# A minibinder against a GntR family regulator

A lone arginine stood out at the target site, a mostly helical surface where aspartates and glutamates surrounded a patch of leucines. The target was a probable transcriptional regulator of the GntR family from Alphaproteobacteria, possibly a single domain of it.

Target sequence: MTLSNRSTIVAPIEVATFPKYVEALDIAQRMNTRLAAALRTEADLKIIAKRLKSFEAAVRTGNHLAMSEANKEFHMAIAHAGKNQYLASFYEKLLSQGQRMLHLHFEYLERTHEGYLLTDEHTLMLDAIRDKNVDLADELAHAHTRQFQDNFINFMRENYTTDVALGPLRAAE

Starting minibinder: MSEEEFRGLSRTDQIIIRFVRMAVRRALAAFVEYYGVLGRLSPKARDLLIRYLEEELPSASPRRRRVIRAAIRALERRRR

Structure prediction before any mutation:
Amino acid sequence: MTLSNRSTIVAPIEVATFPKYVEALDIAQRMNTRLAAALRTEADLKIIAKRLKSFEAAVRTGNHLAMSEANKEFHMAIAHAGKNQYLASFYEKLLSQGQRMLHLHFEYLERTHEGYLLTDEHTLMLDAIRDKNVDLADELAHAHTRQFQDNFINFMRENYTTDVALGPLRAAE
Amino acid sequence: MSEEEFRGLSRTDQIIIRFVRMAVRRALAAFVEYYGVLGRLSPKARDLLIRYLEEELPSASPRRRRVIRAAIRALERRRR
């Protein structure tokens, strides 16, 4: 669409803060997911599975706002299964921040199959949690964070390539 | 790897192999190189997965070949 040339000021700000954001997200995601795998009940699994189904349904509609919200709800169901309200609250704040960062670029990610990929990864995370495999769930959560990081960096790289002809404007700012 | 070989692996190995196959299918370049999840594969599962990836390489698109080669390198680094 037109995202590649729009947010020169926003894009530099996102690049400057993004490494710290990813670091925090990784910590929160891994801790909540480890706890979920360790402490989940069967009732928790039913809720997580229901949220996964809702995310899959949102993907089929192509509605990126619905997908973004269903993704957050899936991850929060995992966090609630982890039984630590303080860690869950911290994680929710970070997930909301991630939604805001992606909303400007969500249409691009949807058109490149990124939505379908998220569904596959979510299923693997649920399987590890179901199995109470704490270490695998942790590593899958870390992989999920790295995928988010790589997707965002690649999106910025592609749009910065389009913006290379505008590079002096960014340097003057 | 055959279905029988796959079913004979632990649940942990199966989930990790499904993860790698997803990454290849979606052409997630460099994705596999950063994930410690590969370190949790048993030696048997690692060798089977490498063999599977090598068999997929000749027919893979250029983007998928990059991911396959990255996955093989990551798996080889974890041979201890």

All structures and changes in binding described here were computed, and none was measured. In each round, a script made replacements in the incumbent, the best design so far. The binder had 80 residues, so every residue numbered above 100 belonged to the target, and all others named here belonged to the binder.

## Helix 2 and the residues facing Glu139 to Gln147

Round 1 changed leucine 28 to methionine and glycine 36 to leucine. Leu28, in a loop, had grazed the target's Gln147, and Gly36, in helix 4, had grazed Glu139. With these replacements, the binder likely ranked below the incumbent. Met28 rested against Gln147, while Leu36 found no lasting partner. A bulky side chain may have fitted poorly in place of glycine, though neither replacement was tried alone.

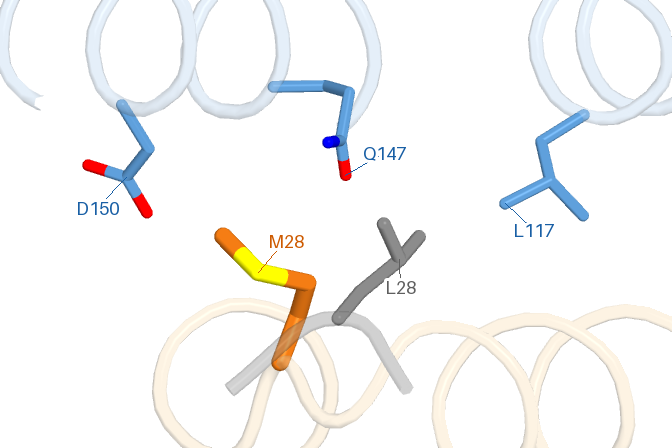
Leucine 28 to methionine, with the old side chain gray, the new one orange, and target residues Leu117, Gln147 and Asp150 blue. Here and below, any dashes link polar atoms that lie close in one sampled model; the description keeps to bonds found in a majority of the models.

Round 2 changed methionine 22 to tyrosine and arginine 26 to valine, both in helix 2. Met22 had lain against Asp120 and Glu121, and Arg26 against Leu117. According to the prediction, the variant bound worse than the incumbent. Tyr22 kept methionine's partners, reached Leu117 and hydrogen-bonded to Gln147, while Val26 still met Leu117. The binder's Ile15 lost Leu124, however, suggesting that the rigid ring had nudged the helix.

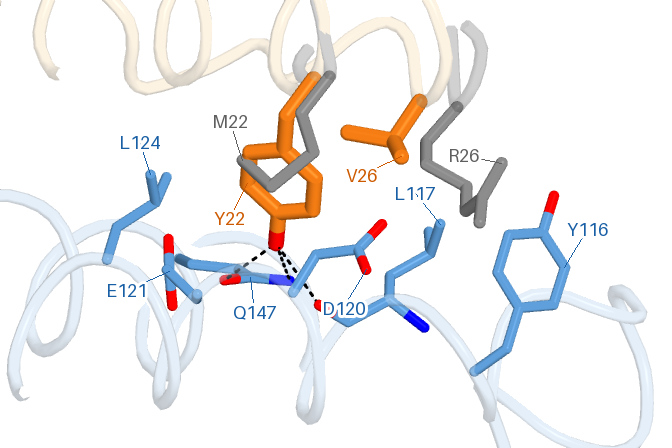
Methionine 22 to tyrosine and arginine 26 to valine, near target Leu117, Asp120, Glu121 and Gln147.

Round 3 changed arginine 18 to serine and tyrosine 34 to glutamine. Arg18, in helix 2, had covered Leu124 and formed a salt bridge with Asp127, while the loop residue Tyr34 had leaned on Arg146, the site's lone arginine. The predicted effect on binding was strongly negative. Ser18 kept Leu124 without the bridge, and Gln34 hardly reached Arg146. Losing a charge partner for Asp127 plausibly contributed.

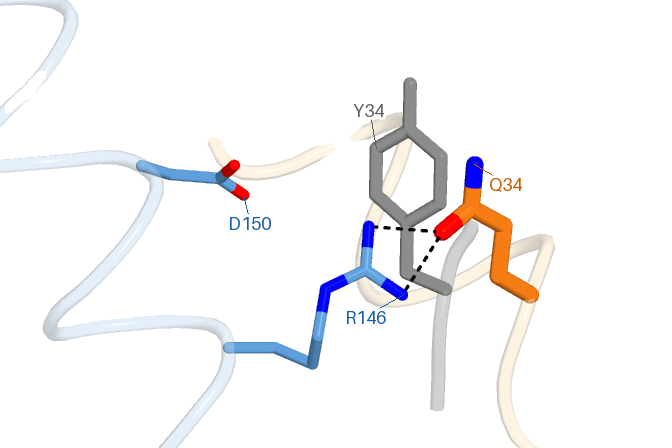
Tyrosine 34 to glutamine, beside target Arg146 and Asp150.

Round 4 changed methionine 22 to isoleucine and valine 37 to isoleucine. Met22 had touched Asp120 and Glu121, and Val37, in helix 4, had touched Glu139. The binder's modelled hold on the target was essentially unchanged, and the incumbent stayed. Ile22 traded Glu121 for Leu124, and Ile37 added Leu136 and Leu140. Gains and losses may have cancelled.

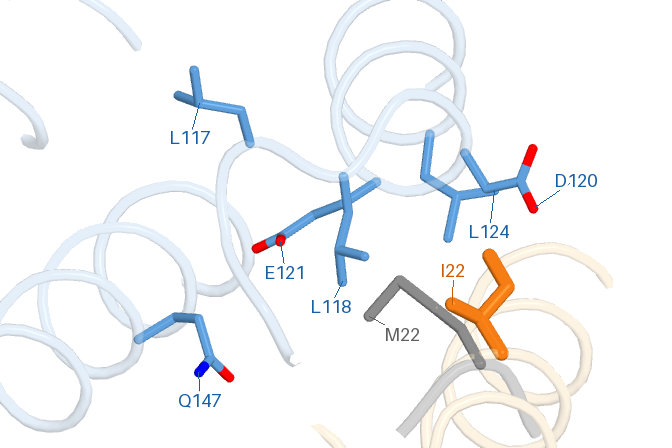
Methionine 22 to isoleucine, among target Asp120, Glu121 and Leu124.

Round 5 changed arginine 26 to proline and arginine 40 to lysine. Arg26 had met Leu117, while Arg40, in helix 4, had lain along Asp135 and Glu139, forming a salt bridge with the former. The computed outcome was a greatly destabilized complex. Pro26 touched Glu114 and Leu117, and Lys40 touched Asp135 without a bridge. Proline, which lacks a backbone amide hydrogen, may have disturbed helix 2.

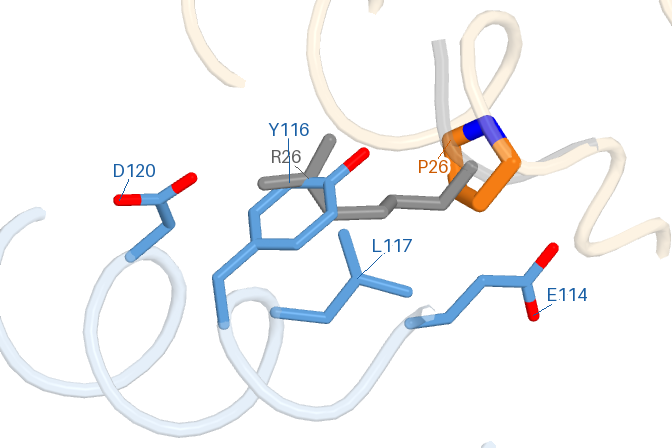
Arginine 26 to proline, near target Glu114, Leu117 and Asp120.

Round 6 changed phenylalanine 31 to tyrosine and valine 37 to isoleucine. Phe31, in helix 3, had rested on Gln147, and Val37 on Glu139. With this pair, the binder likely ranked above the incumbent, and both replacements were carried forward. Tyr31 kept Gln147 and hydrogen-bonded to Glu121, while Ile37 again added Leu136 and Leu140. A hydroxyl suited to a carboxylate and extra nonpolar contact could both have helped. In this new incumbent, Arg26 left Leu117 for Leu118 and a salt bridge with Asp120.

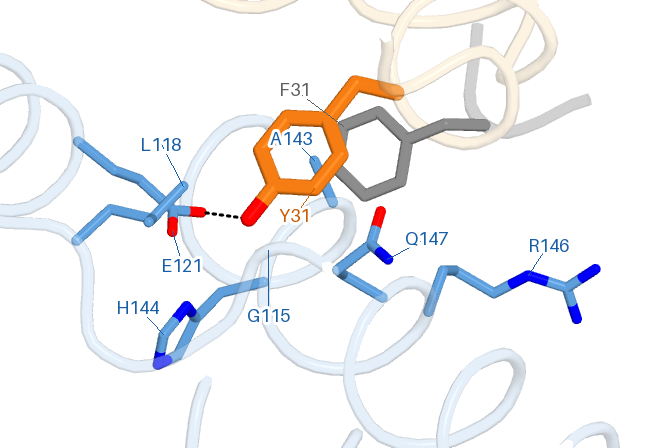
Phenylalanine 31 to tyrosine, among target Glu121, Ala143, His144 and Gln147.

## The rim around Asp120 and Arg146

Round 7 changed arginine 26 to valine and tyrosine 34 to aspartate. Arg26 had engaged Leu118 and Asp120, while Tyr34 had touched Ala143 and Arg146 and hydrogen-bonded to the latter's backbone. According to the prediction, the variant bound about as well as the incumbent, which remained. Val26 met Leu117, and Asp34 had no steady partner. Neither original side chain seemed indispensable in this design.

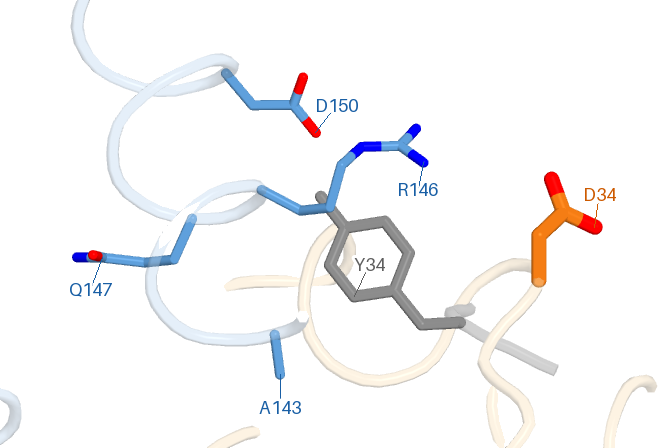
Tyrosine 34 to aspartate, near target Ala143, Arg146 and Asp150.

Round 8 changed isoleucine 16 to leucine and glycine 36 to alanine. Ile16, in helix 2, had sat against Leu136, and Gly36 had brushed Glu139. The computed effect on binding was strongly negative. Leu16 still met Leu136, Ala36 made no lasting contact, and the binder's Arg26 and Leu28 shifted partners. These contacts did not explain so large a drop, although round 1 had also replaced Gly36 and fared poorly.

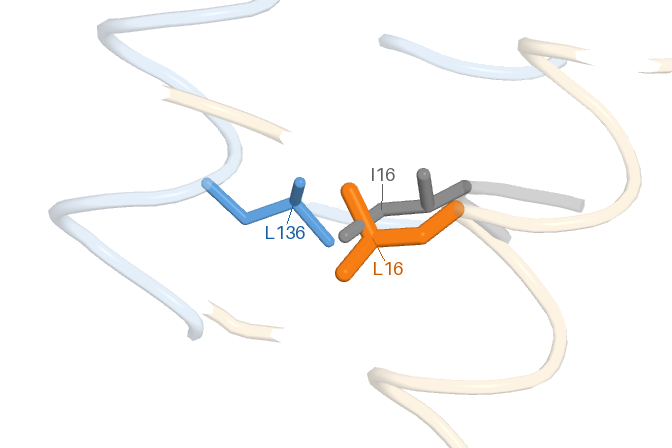
Isoleucine 16 to leucine, beside target Leu136.

Round 9 changed methionine 22 to tyrosine and tyrosine 31 to leucine. Met22 had touched Asp120 and Glu121, while Tyr31 had touched Gln147 and hydrogen-bonded to Glu121. The binder's predicted hold loosened. Tyr22 hydrogen-bonded to Glu121 and Gln147, Leu31 lay on Ala143 and Gln147, and Arg26 lost its bridge. As in round 2, new hydrogen bonds from position 22 brought no net gain, perhaps because the ring crowded its neighbours.

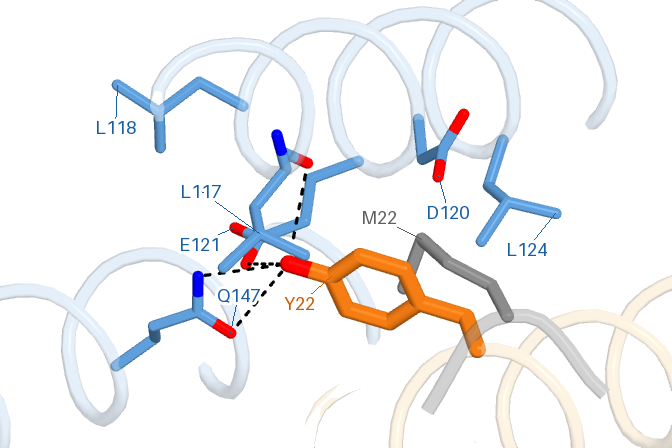
Methionine 22 to tyrosine, among target Leu117, Asp120, Glu121 and Gln147.

Round 10 changed arginine 26 to glutamine and tyrosine 34 to leucine. Arg26 had engaged Leu118 and Asp120, and Tyr34 had engaged Ala143 and Arg146. The modelled outcome was a less stable complex. Gln26 only skimmed Tyr116, and Leu34 skimmed His142 and Arg146. Since round 7 had tolerated replacements at both positions, the cost may have been indirect: Tyr31 no longer nestled against Glu121, and Ala30 left Asp150.

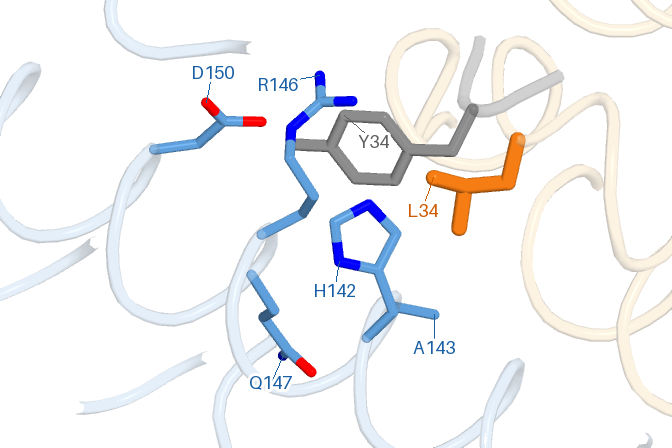
Tyrosine 34 to leucine, near target His142, Ala143 and Arg146.

## The leucine patch and its charged borders

Round 11 changed isoleucine 15 to threonine and arginine 40 to histidine. Ile15, in helix 2, had spanned Leu124, Asp127 and Leu136, while Arg40 had formed salt bridges with Asp135 and Glu139. With these replacements, the binder likely ranked below the incumbent. Thr15 kept only the leucines, and His40 scarcely reached either acid. A smaller, polar residue probably suited the leucines less well, and the lost bridges may have added to the cost.

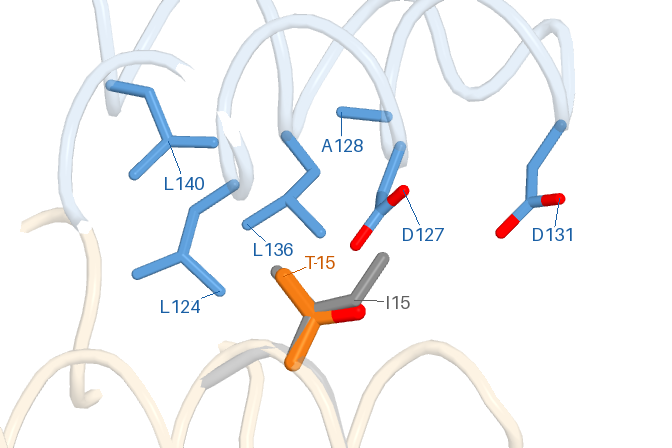
Isoleucine 15 to threonine, among target Leu124, Asp127 and Leu136.

Round 12 changed arginine 25 to glutamate and arginine 26 to lysine. Both helix 2 arginines had paired with Asp120, and Arg26 had also touched Leu118. According to the prediction, the variant bound much like the incumbent, which stayed. Glu25 put a negative charge near Asp120, and Lys26 had no settled contact. These bridges apparently contributed little, as is common for ion pairs exposed to water.

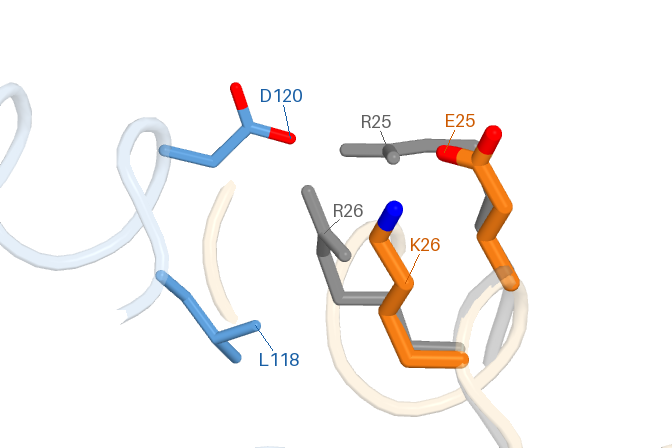
Arginine 25 to glutamate and arginine 26 to lysine, beside target Leu118 and Asp120.

Round 13 changed arginine 18 to methionine and arginine 26 to glutamine. Arg18 had covered Leu124 and paired with Asp127, as Arg26 had done with Leu118 and Asp120. The expected effect on binding was negative. Met18 preserved the Leu124 contact but offered no charge, and Gln26 brushed Glu114, Gly115 and Leu118. Together with round 3, this suggested that the Asp127 bridge mattered, though neither round isolated it.

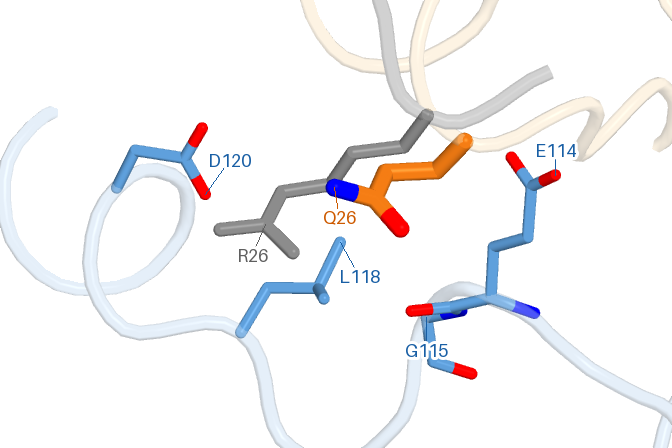
Arginine 26 to glutamine, near target Glu114, Gly115, Leu118 and Asp120.

Round 14 changed phenylalanine 19 to histidine and arginine 26 to glutamate. Phe19, in helix 2, had pressed on Leu124, Leu140 and Ala143, and Arg26 had engaged Leu118 and Asp120. The binder's computed hold loosened sharply. The variant could not be placed reliably on the target, so its contacts were unknown. A polar ring on a nonpolar patch and another acid near an acidic surface were both possible causes.

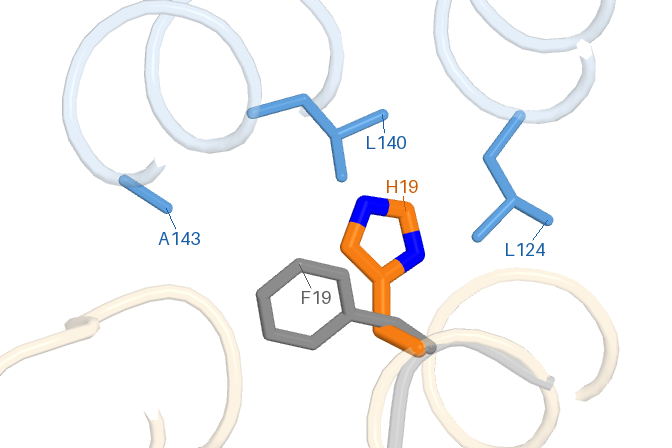
Phenylalanine 19 to histidine, laid onto the earlier design's pose, with target Leu124, Leu140 and Ala143.

Round 15 changed phenylalanine 19 to valine and arginine 26 to phenylalanine. As before, Phe19 had covered Leu124, Leu140 and Ala143, and Arg26 had engaged Leu118 and Asp120. The predicted outcome was a more stable complex, and both replacements were kept. Val19 retained the leucines, Phe26 merely grazed Asp120, and Arg25 lost its bridge. Meanwhile Met22 gained Leu124, Leu28 settled on Gln147, and the backbone of Ala29 hydrogen-bonded to Gln147. The smaller, still nonpolar valine may have let the binder reseat, but its share could not be separated from that of Phe26.

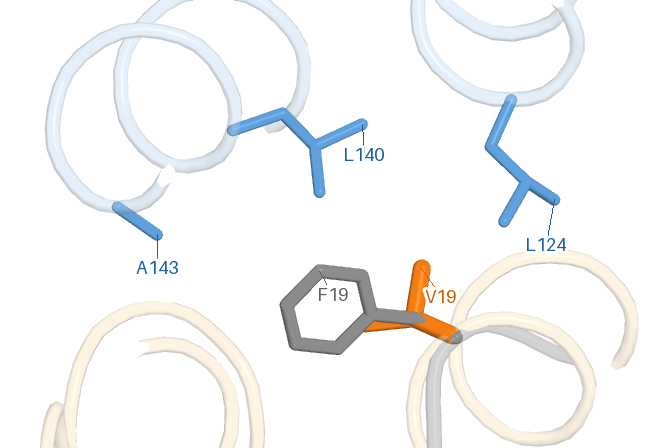
Phenylalanine 19 to valine, among target Leu124, Leu140 and Ala143.

Round 16 changed tyrosine 34 to glutamate and arginine 40 to asparagine. Tyr34 had by then lain on His142 and Arg146, and Arg40 had paired with Asp135. With this pair, the binder likely ranked alongside the incumbent, which was retained. Glu34 formed a salt bridge with Arg146, Asn40 had no steady partner, and Tyr31 lost a hydrogen bond to His144. The new bridge may have offset the losses.

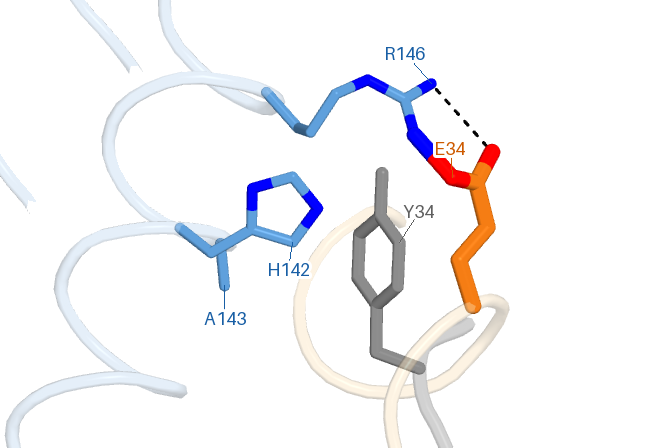
Tyrosine 34 to glutamate, beside target His142, Ala143 and Arg146.

Round 17 changed methionine 22 to isoleucine and tyrosine 34 to aspartate. Met22 had spanned Asp120, Glu121 and Leu124, and Tyr34 had touched His142 and Arg146. According to the prediction, the variant bound far worse than the incumbent. Ile22 lost Glu121, and Asp34 sat near the like-charged Glu139. Val19 also left both leucines, and Ala29 lost its bond to Gln147. Each replacement had appeared earlier in a neutral pair, so their combination or the reseated interface may have been less forgiving.

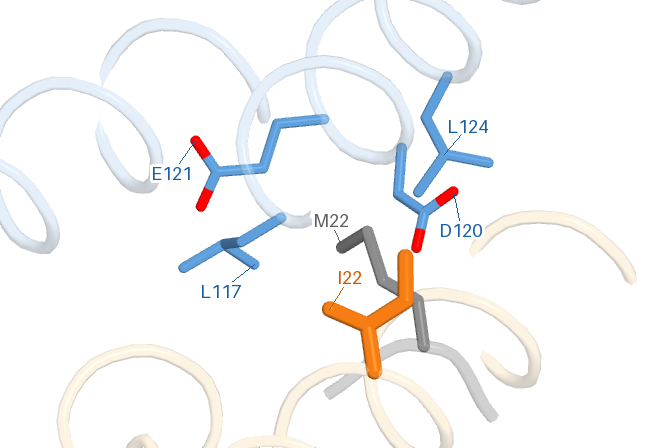
Methionine 22 to isoleucine, near target Leu117, Asp120, Glu121 and Leu124.

## The whole interface

The best design came from round 15 and was predicted to bind far better than the start, with a confidently modelled interface. It carried phenylalanine 19 to valine, arginine 26 to phenylalanine, phenylalanine 31 to tyrosine and valine 37 to isoleucine.

Final sequence: MSEEEFRGLSRTDQIIIRVVRMAVRFALAAYVEYYGILGRLSPKARDLLIRYLEEELPSASPRRRRVIRAAIRALERRRR

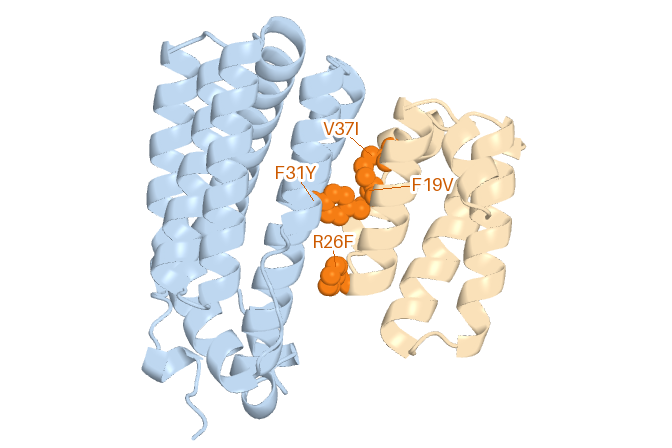
The final complex, with the target pale blue, the binder pale orange, and side chains that differ from the start as orange spheres.

The predictions favored a binder that covered the target's Leu124, Leu136 and Leu140 with nonpolar side chains from helix 2: Ile15, Ile16, a compact Val19 and a flexible Met22. Beside that patch, they favored Arg18 paired with Asp127, and a tyrosine at position 31 whose hydroxyl reached Glu121 and His144. The binder's backbone at Ala29 and Ala30 hydrogen-bonded to Gln147, and Ile37 rested on Glu139. Arg11 paired with Asp131 and Thr12 bonded to Asn133, though neither was varied.

The salt bridges to Asp120 appeared dispensable, while Tyr34 and Arg40 could be exchanged only in certain combinations. Because replacements always came in pairs, the warnings were tentative. The predictions favored avoiding polar residues at positions 15 and 19, an uncharged residue at 18, tyrosine at 22, proline or glutamine at 26, and side chains in place of Gly36.